# Nanobody variants against a LysM domain protein

The target is a LysM peptidoglycan-binding domain-containing protein from Bacillota, possibly just one domain of it.

Target sequence: MEYLIYRVRKGENAEDVARKTGVAARRICALNNCREEQIEEGVRLLIAQAEGREYVVRPFDSLSSVARRFNVSEKHILENNALTSPTLFIGQKLYV

Starting nanobody, numbered sequentially along the chain: QVQLVESGGGLVQAGGSLRLSCAASGFTFSTYNMYWYRQAPGKEREWVAAIIVLINTAEYADSVKGRFTISRDNAKNTVYLQMNSLKPEDTAVYYCYVFNGNQYWGQGTQVTVSA

The two are predicted to dock like this:
Amino acid sequence: MEYLIYRVRKGENAEDVARKTGVAARRICALNNCREEQIEEGVRLLIAQAEGREYVVRPFDSLSSVARRFNVSEKHILENNALTSPTLFIGQKLYV
Amino acid sequence: QVQLVESGGGLVQAGGSLRLSCAASGFTFSTYNMYWYRQAPGKEREWVAAIIVLINTAEYADSVKGRFTISRDNAKNTVYLQMNSLKPEDTAVYYCYVFNGNQYWGQGTQVTVSA
């Protein structure tokens, strides 16, 4: 997991920041405890750029089973994806 | 009204330590990330440390990692920056920052590290 500080530029919205950083807007907002519309020029956002392989959650996956499959800790997955809960949803994108 | 008030800056010799404080008021302190930034004369303001609420961890700029520790006391609505093994290049005005839907900066506290 690589962290950086992004300073929102003039005319940028959450989608622009997401595109430039490679991190989904919803994940940016979760990490910064904000809504997308609050992302305005000059705001300093903490960005957690996930490294590693993208994985799509399958039926019967759990945080523990995914952690074992990719030989990483559950804490790593939670931090790498800015998750507050171990609950996974089918179709959810994770960076492992 | 949101207020951030830094204190604890001063003059210290290289190798010494200082502890900065940032007293916060006017918002739900415990739910937002807290940050330290610094600005040396003639340079842009740069990020130093963050305490990340979502995952209950702290992160640091490479230049201070291992020397500085950010922490917070939710009962006192205060964030701290423990600065150890100080170097002349740490000389700057240190700012507390929060983004709680709006962005706020403290007034800054001067840290001067002499050789």
């Amino acid at each position: 997991m690589e962290y950086l500080i992004y300073r929102v530029r003039k005319g940028e919205n959450a989608e622009d920041v997401a595109r430039k950083t490679g991190v989904a807007a919803r994940r940016i907002c979760a990490l910064n405890n904000c809504r997308e519309e609050q992302i305005e020029e000059g705001v300093r956002l903490l960005i957690a750029q996930a490294e590693g392989r993208e994985y799509v959650v399958r039926p019967f996956d759990s945080l523990s089973s995914v952690a074992r499959r990719f030989n990483v800790s559950e804490k790593h997955i939670l931090e790498n994806n800015a998750l507050t809960s171990p609950t996974l949803f089918i179709g959810q994108k994770l960076y492992v | 009204q949101v207020q951030l008030v830094e204190s604890g800056g001063g003059l210290v010799q290289a190798g010494g330590s200082l502890r900065l404080s940032c007293a916060a008021s006017g918002f739900t302190f415990s739910t937002y990330n807290m940050y330290w930034y610094r600005q040396a004369p003639g340079k842009e303001r740069e990020w130093v440390a963050a305490i990340i609420v979502l995952i209950n961890t702290a992160e640091y700029a490479d230049s201070v990692k291992g020397r500085f520790t950010i922490s917070r006391d939710n009962a006192k609505n205060t964030v701290y920056l423990q600065m150890n093994s100080l170097k002349p290049e740490d000389t700057a005005v240190y700012y507390c920052y929060v983004f709680n839907g709006n962005q706020y900066w403290g007034q800054g506290t001067q840290v001067t590290v002499s050789a």

All structures and binding effects here are inferred by computation rather than measured.

## CDR2 and CDR3

Problem: Is the Ile52Thr, Thr57Ser, Gln103Thr variant predicted to bind more strongly than the starting nanobody?

Solution: Yes, it appears to. The smaller Thr52 keeps isoleucine's contact with target Leu46 but loses target Tyr3, Thr103 only grazes target Val43, and position 57 has no steady partner before or after. Binder Thr31 gains a hydrogen bond to target Asn33, while binder Leu54 takes over from Ile55 against target Glu79. Trimming side chains may let the loops settle differently, though no single replacement can be credited. This variant becomes the parent, the design that the next replacements build on.

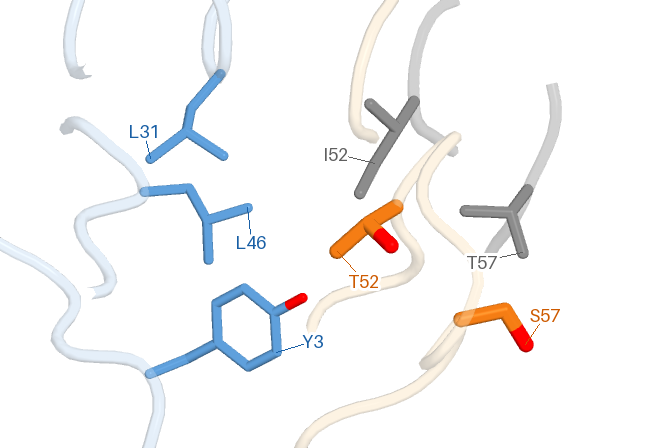
Ile52Thr and Thr57Ser, with old side chains in gray, new ones in orange, and target Tyr3, Leu31 and Leu46 in blue. These views use one predicted model apiece and draw its polar contacts as dashes; only those that persist from model to model count as bonds in the text.

Problem: Is predicted binding tighter, looser or the same with Ile55Val and Phe99Arg?

Solution: Much looser, with no reliable bound structure, so the parent stays. Ile55 has no steady target contact, whereas Phe99 in CDR3 rests against target Cys34, Gln38, Val43 and Leu45. Putting a charge into that largely nonpolar patch is the likelier cause.

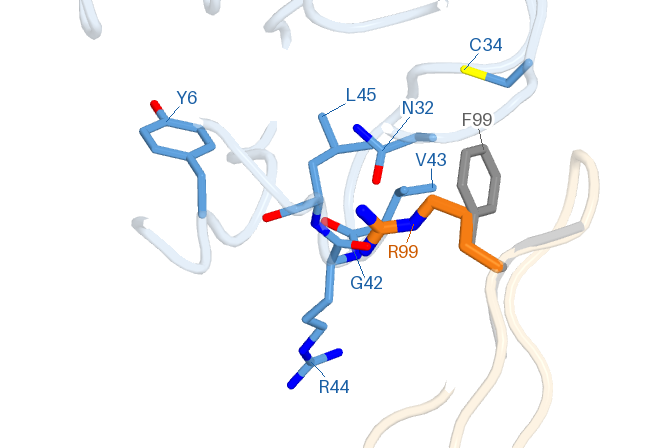
Phe99Arg overlaid on the parent's pose, near target Cys34, Val43 and Leu45.

Problem: What is the expected binding outcome of Thr52Asp, Leu54Arg and Ile55Leu?

Solution: Probably greatly diminished binding. In the parent, Thr52 touches target Leu46 and Leu54 touches target Glu79. Arginine could in principle pair with that glutamate, but aspartate may be costly to bury beside a leucine. No convincing complex emerges to separate these effects, and all three replacements are dropped.

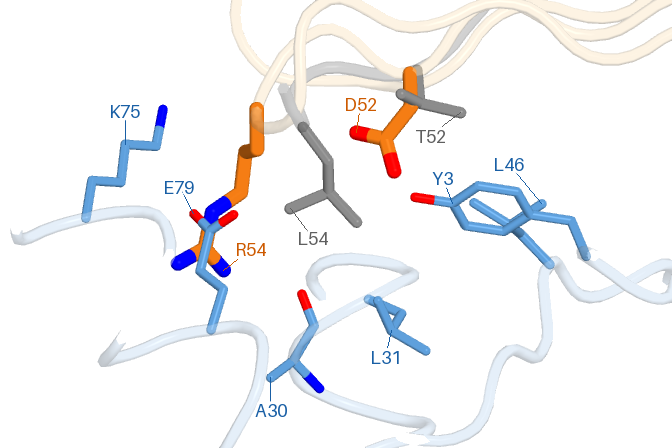
Leu54Arg and Thr52Asp overlaid on the parent's pose, near target Leu46 and Glu79.

## Binder position 35 and the surrounding loops

Problem: In the prediction, does the Tyr35Arg, Asn56Thr variant hold onto the target as well as the parent?

Solution: No, it holds on far less well and is set aside. Tyr35 in CDR1 lies against target Ile5, while Asn56 has no lasting contact. Arginine would bring a positive charge near both that hydrophobic residue and target Arg44, which may explain why no clear binding mode is found.

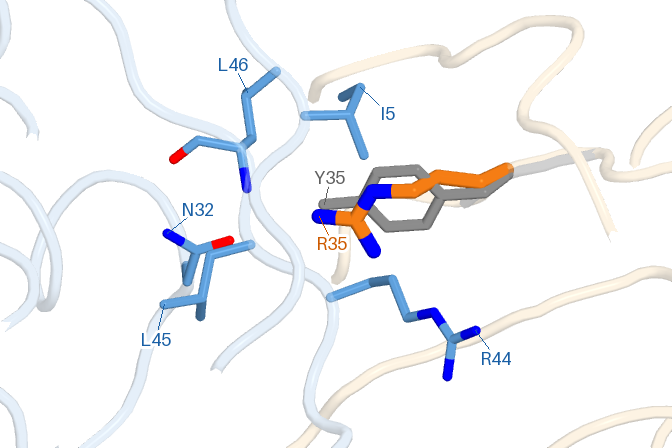
Tyr35Arg overlaid on the parent's pose, near target Ile5, Arg44 and Leu46.

Problem: Is combining Tyr35Gly, Ile55Arg and Phe99Met predicted to gain affinity?

Solution: No, predicted affinity falls sharply, and the parent is kept. Glycine leaves no side chain to cover target Ile5, and flexible methionine replaces the flat ring against target Val43 and Leu45. Disturbing both hydrophobic contacts could be why the complex becomes uncertain, although the new charge at 55 may contribute.

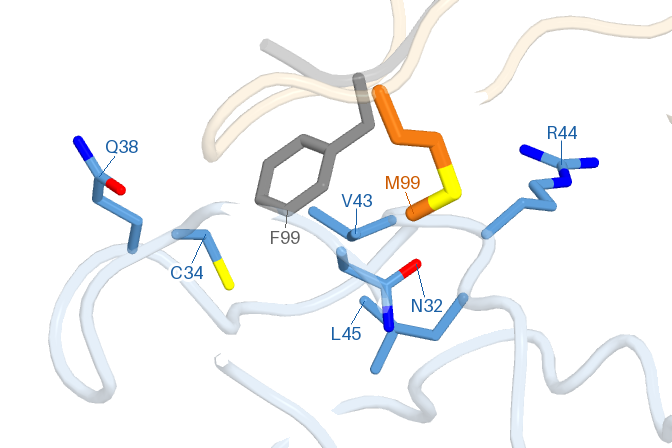
Phe99Met overlaid on the parent's pose, near target Cys34, Gln38, Val43 and Leu45.

Problem: Is the Tyr35Val, Leu54Phe, Ile55Phe variant predicted to bind more strongly?

Solution: No, it appears to bind much more weakly and is not retained. Valine is nonpolar but may be too short to reach target Ile5 as tyrosine does. The two new rings could also crowd CDR2 where Leu54 meets target Glu79. Without a dependable structure, both explanations are tentative.

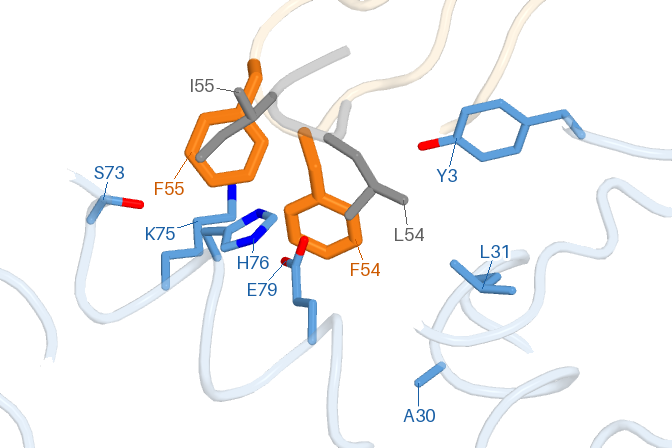
Leu54Phe and Ile55Phe overlaid on the parent's pose, near target Lys75, His76 and Glu79.

Problem: What is the computed verdict on Asn56Ser, Glu59Gln and Phe99Tyr: tighter, looser or the same?

Solution: Far looser, despite the conservative chemistry, so the parent stands. Glu59, which leans on target Tyr3, loses its charge, and position 99 gains a hydroxyl that may fit poorly near target Val43 and Leu45. Asn56 has no steady contact to lose. The variant cannot be placed reliably, leaving the cause open.

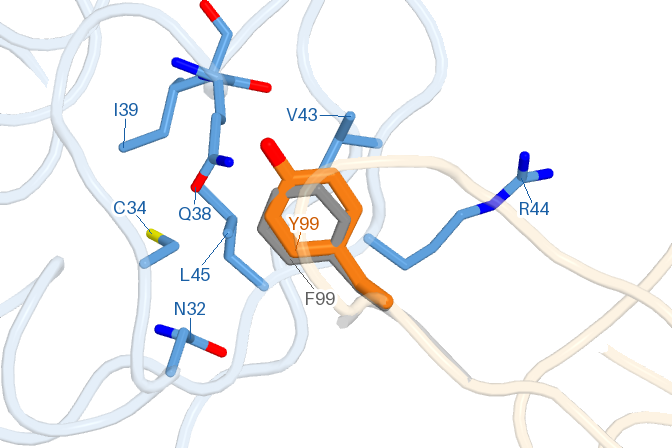
Phe99Tyr overlaid on the parent's pose, near target Cys34, Gln38, Val43 and Leu45.

Problem: What binding outcome is expected from Tyr35Phe, Tyr97Trp and Thr103His?

Solution: Probably much weaker binding, with no trustworthy docking arrangement. Tyr97 in CDR3 both lies against target Arg44 and hydrogen-bonds to its backbone, and the bulkier tryptophan is unlikely to reproduce that geometry. Position 35 also loses its hydroxyl, and histidine enlarges a residue that only skims target Val43. None of these is kept.

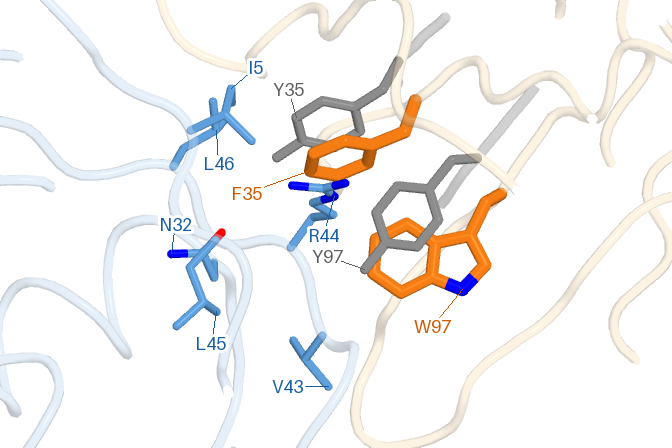
Tyr35Phe and Tyr97Trp near target Ile5, Asn32, Arg44 and Leu46.

## CDR3 and the target patch around Val43

Problem: Is the Phe99Arg, Asn102Asp variant modelled to hold on as well as the parent?

Solution: No, its predicted hold is far poorer, and it is discarded. Asn102 has no steady target contact, so suspicion again falls on arginine displacing the ring from target Cys34, Gln38, Val43 and Leu45. A nearby negative charge does not restore a credible complex.

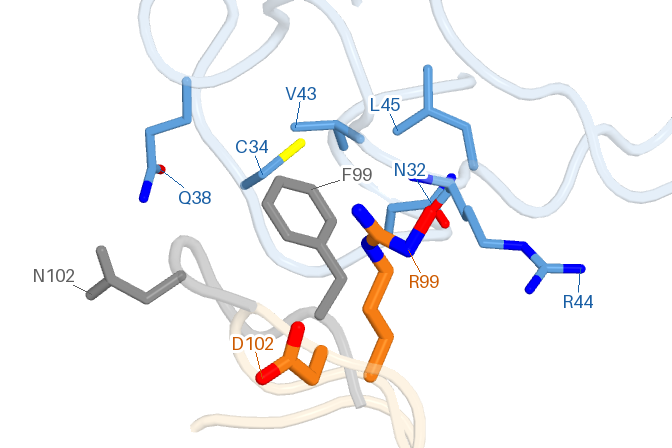
Phe99Arg and Asn102Asp with target Cys34, Gln38, Val43 and Leu45.

Problem: Is Phe99Ile a gain-of-affinity replacement in the prediction?

Solution: No, it greatly reduces predicted affinity and leaves no well-defined complex. Because this replacement comes alone, it shows that hydrophobicity at position 99 is not enough. The branched isoleucine probably cannot span target Cys34, Gln38, Val43 and Leu45 as the broad ring does. The parent keeps Phe99.

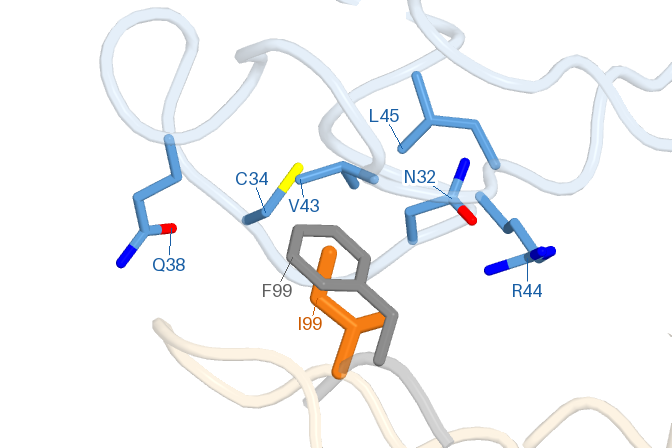
Phe99Ile near target Cys34, Gln38, Val43 and Leu45.

## CDR1 and target residues 31 to 33

Problem: Is the Thr31Arg, Tyr32Arg, Tyr97Gln variant predicted to bind more strongly?

Solution: No, it appears far weaker, and the parent is unchanged. Binder Thr31 hydrogen-bonds to target Asn33 through both backbone and side chain, and Tyr32 rests on the same residue. Two long, charged arginines may upset this fit, while Gln97 removes the ring beside target Arg44. The modelled complex is too uncertain to divide the blame.

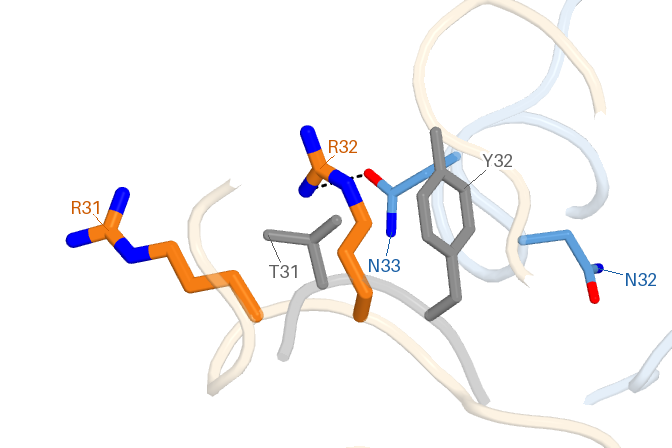
Thr31Arg and Tyr32Arg near target Asn32 and Asn33.

Problem: Do Asn33Phe and Ile55Gln make predicted binding tighter, looser or the same?

Solution: Much looser, so neither is carried forward. Binder Asn33 hydrogen-bonds to the backbone of target Leu31, which a phenylalanine side chain cannot do. Since Ile55 has no stable partner, losing that bond and adding bulk is the more plausible reason that no firm binding mode is found.

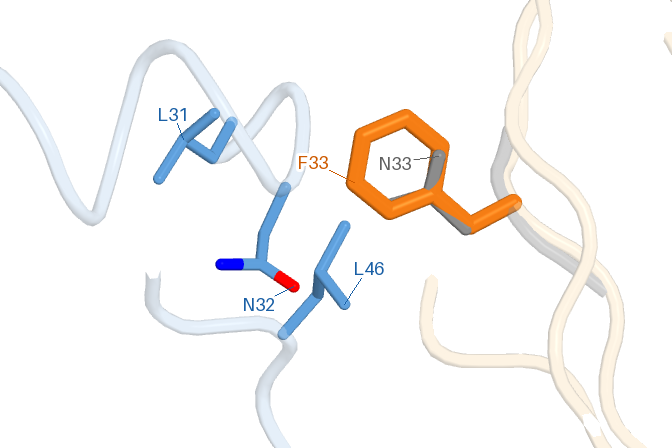
Asn33Phe overlaid on the parent's pose, near target Leu31, Asn32 and Leu46.

Problem: What is the expected binding outcome of Asn33Glu, Thr52Ile and Asn56Gly?

Solution: Probably a large loss of binding, with no reliable structure, and the parent remains. Ile52 is already accommodated beside target Leu46 in the starting design, which points elsewhere. Glutamate is longer than asparagine and lacks its amide donor, so it probably forfeits the bond to target Leu31. Glycine may also loosen CDR2.

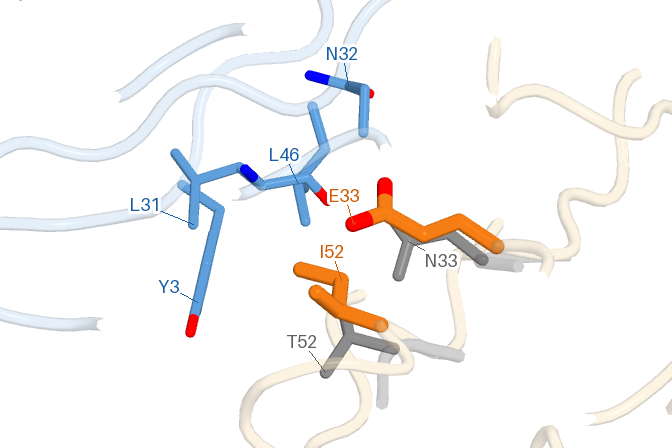
Thr52Ile and Asn33Glu overlaid on the parent's pose, near target Tyr3, Leu31 and Leu46.

## The aromatic side chains of CDR1 and CDR3

Problem: Is the Tyr97Gln, Phe99Leu, Gly101Ile variant expected to hold on as well as the parent?

Solution: No, it is predicted to hold on much less well and is dropped. CDR3 loses both the ring against target Arg44 and the ring against target Val43 and Leu45. Isoleucine also adds bulk where Gly101 just brushes target Gln38. Any of these could account for the lack of a convincing complex.

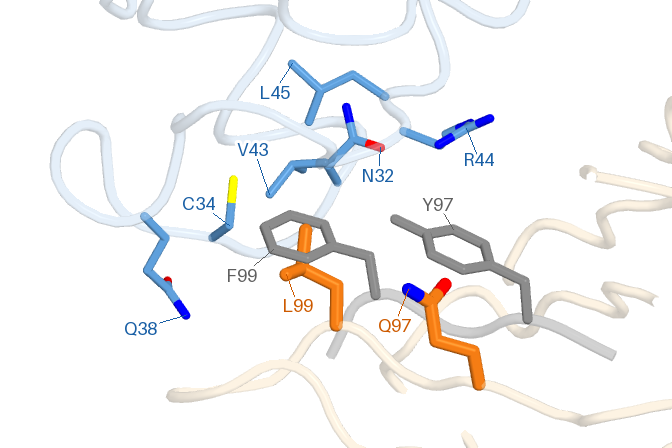
Phe99Leu and Tyr97Gln near target Cys34, Val43, Arg44 and Leu45.

Problem: Are Tyr32Phe and Leu54Ser together predicted to gain affinity?

Solution: Yes, predicted affinity improves, and this variant becomes the parent. Phe32 rests on target Asn33 as tyrosine does, suggesting that the hydroxyl is dispensable. Ser54 gives up leucine's contact with target Glu79. A small polar residue may suit that charged neighborhood better, but the contacts do not explain the gain or show which replacement provides it.

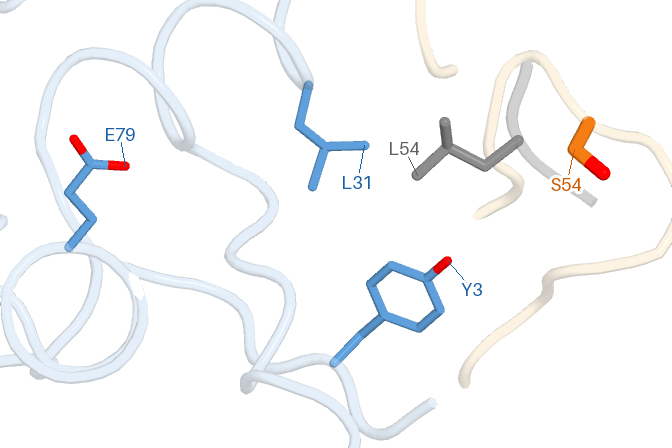
Leu54Ser with target Tyr3, Leu31 and Glu79.

Problem: Is the Tyr35Met variant predicted to bind more strongly?

Solution: Yes, it appears to, and it becomes the new parent. Before the replacement, Tyr35 touches target Ile5 and Leu46 and hydrogen-bonds to target Asn32 and the Leu46 backbone. Methionine loses both bonds, keeps both nonpolar contacts and adds one with target Arg44. A long, flexible, uncharged chain seems to fit well enough to outweigh the lost bonds. Arginine, glycine, valine and phenylalanine each lack one of those qualities, though they are tested only alongside other replacements.

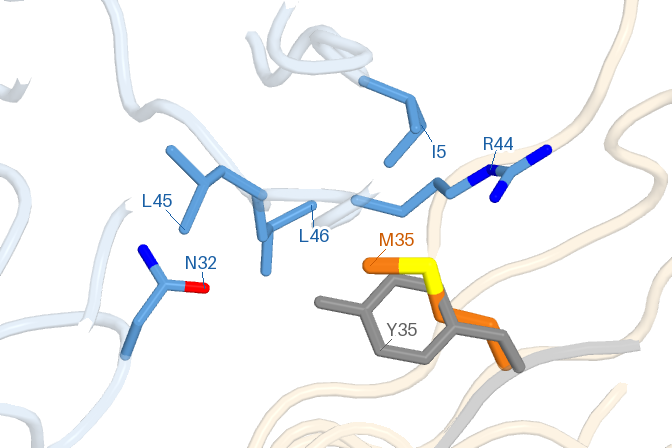
Tyr35Met near target Ile5, Asn32, Arg44 and Leu46.

Problem: What is the predicted verdict on Tyr97Ser and Thr103Tyr: tighter, looser or the same?

Solution: Far looser, with no dependable bound structure, so the parent is retained. Serine keeps a hydroxyl but is probably too short to reach the backbone of target Arg44 or cover its side chain. A new ring at 103, where threonine hardly meets target Val43, does not compensate and might itself interfere.

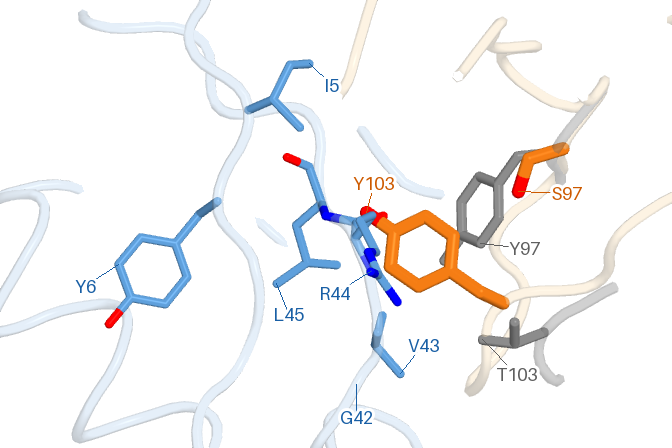
Thr103Tyr and Tyr97Ser overlaid on the parent's pose, near target Val43, Arg44 and Leu45.

## The interface as a whole

The best design carries Tyr32Phe, Tyr35Met, Ile52Thr, Leu54Ser, Thr57Ser and Gln103Thr. It is predicted to bind far better than the starting nanobody, with a confidently modelled interface.

Final sequence: QVQLVESGGGLVQAGGSLRLSCAASGFTFSTFNMMWYRQAPGKEREWVAAITVSINSAEYADSVKGRFTISRDNAKNTVYLQMNSLKPEDTAVYYCYVFNGNTYWGQGTQVTVSA

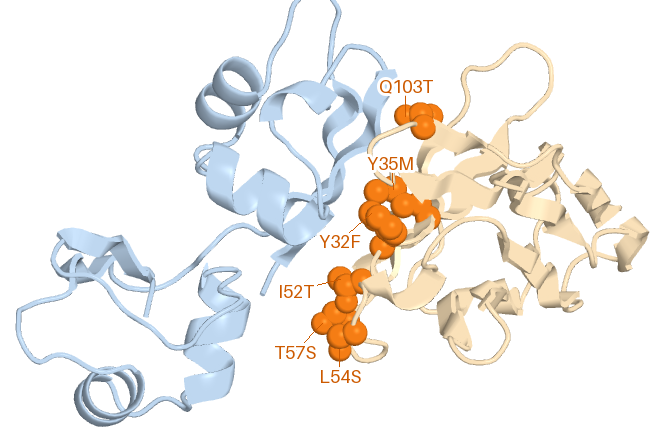
The final complex, with the target pale blue, the binder pale orange, and side chains that differ from the start as orange spheres.

The predictions favor covering the target's strands with aromatic and nonpolar side chains. Binder Phe99 spans the patch around target Val43 and Leu45, and even isoleucine cannot stand in for it. Binder Tyr97 hydrogen-bonds to the backbone of target Arg44 and covers that residue together with framework Tyr37 and Trp105. At position 35, flexible methionine is preferred to tyrosine against target Ile5, Arg44 and Leu46, with framework Trp47 also meeting Ile5.

In CDR1, the predictions favor keeping Asn33 for its bond to the backbone of target Leu31, and Thr31 and a ring at 32 against target Asn33. In CDR2, small polar residues are compatible with improved predicted binding: Thr52 and Ser57 join Glu59 against target Tyr3, while Ser54 needs no steady contact.

The predictions argue against replacing Phe99, Tyr97 or binder Asn33, placing charges against the nonpolar patches, or adding bulk to CDR2. Apart from the warning about Phe99, these cautions rest on variants with several replacements and are less certain for any one position.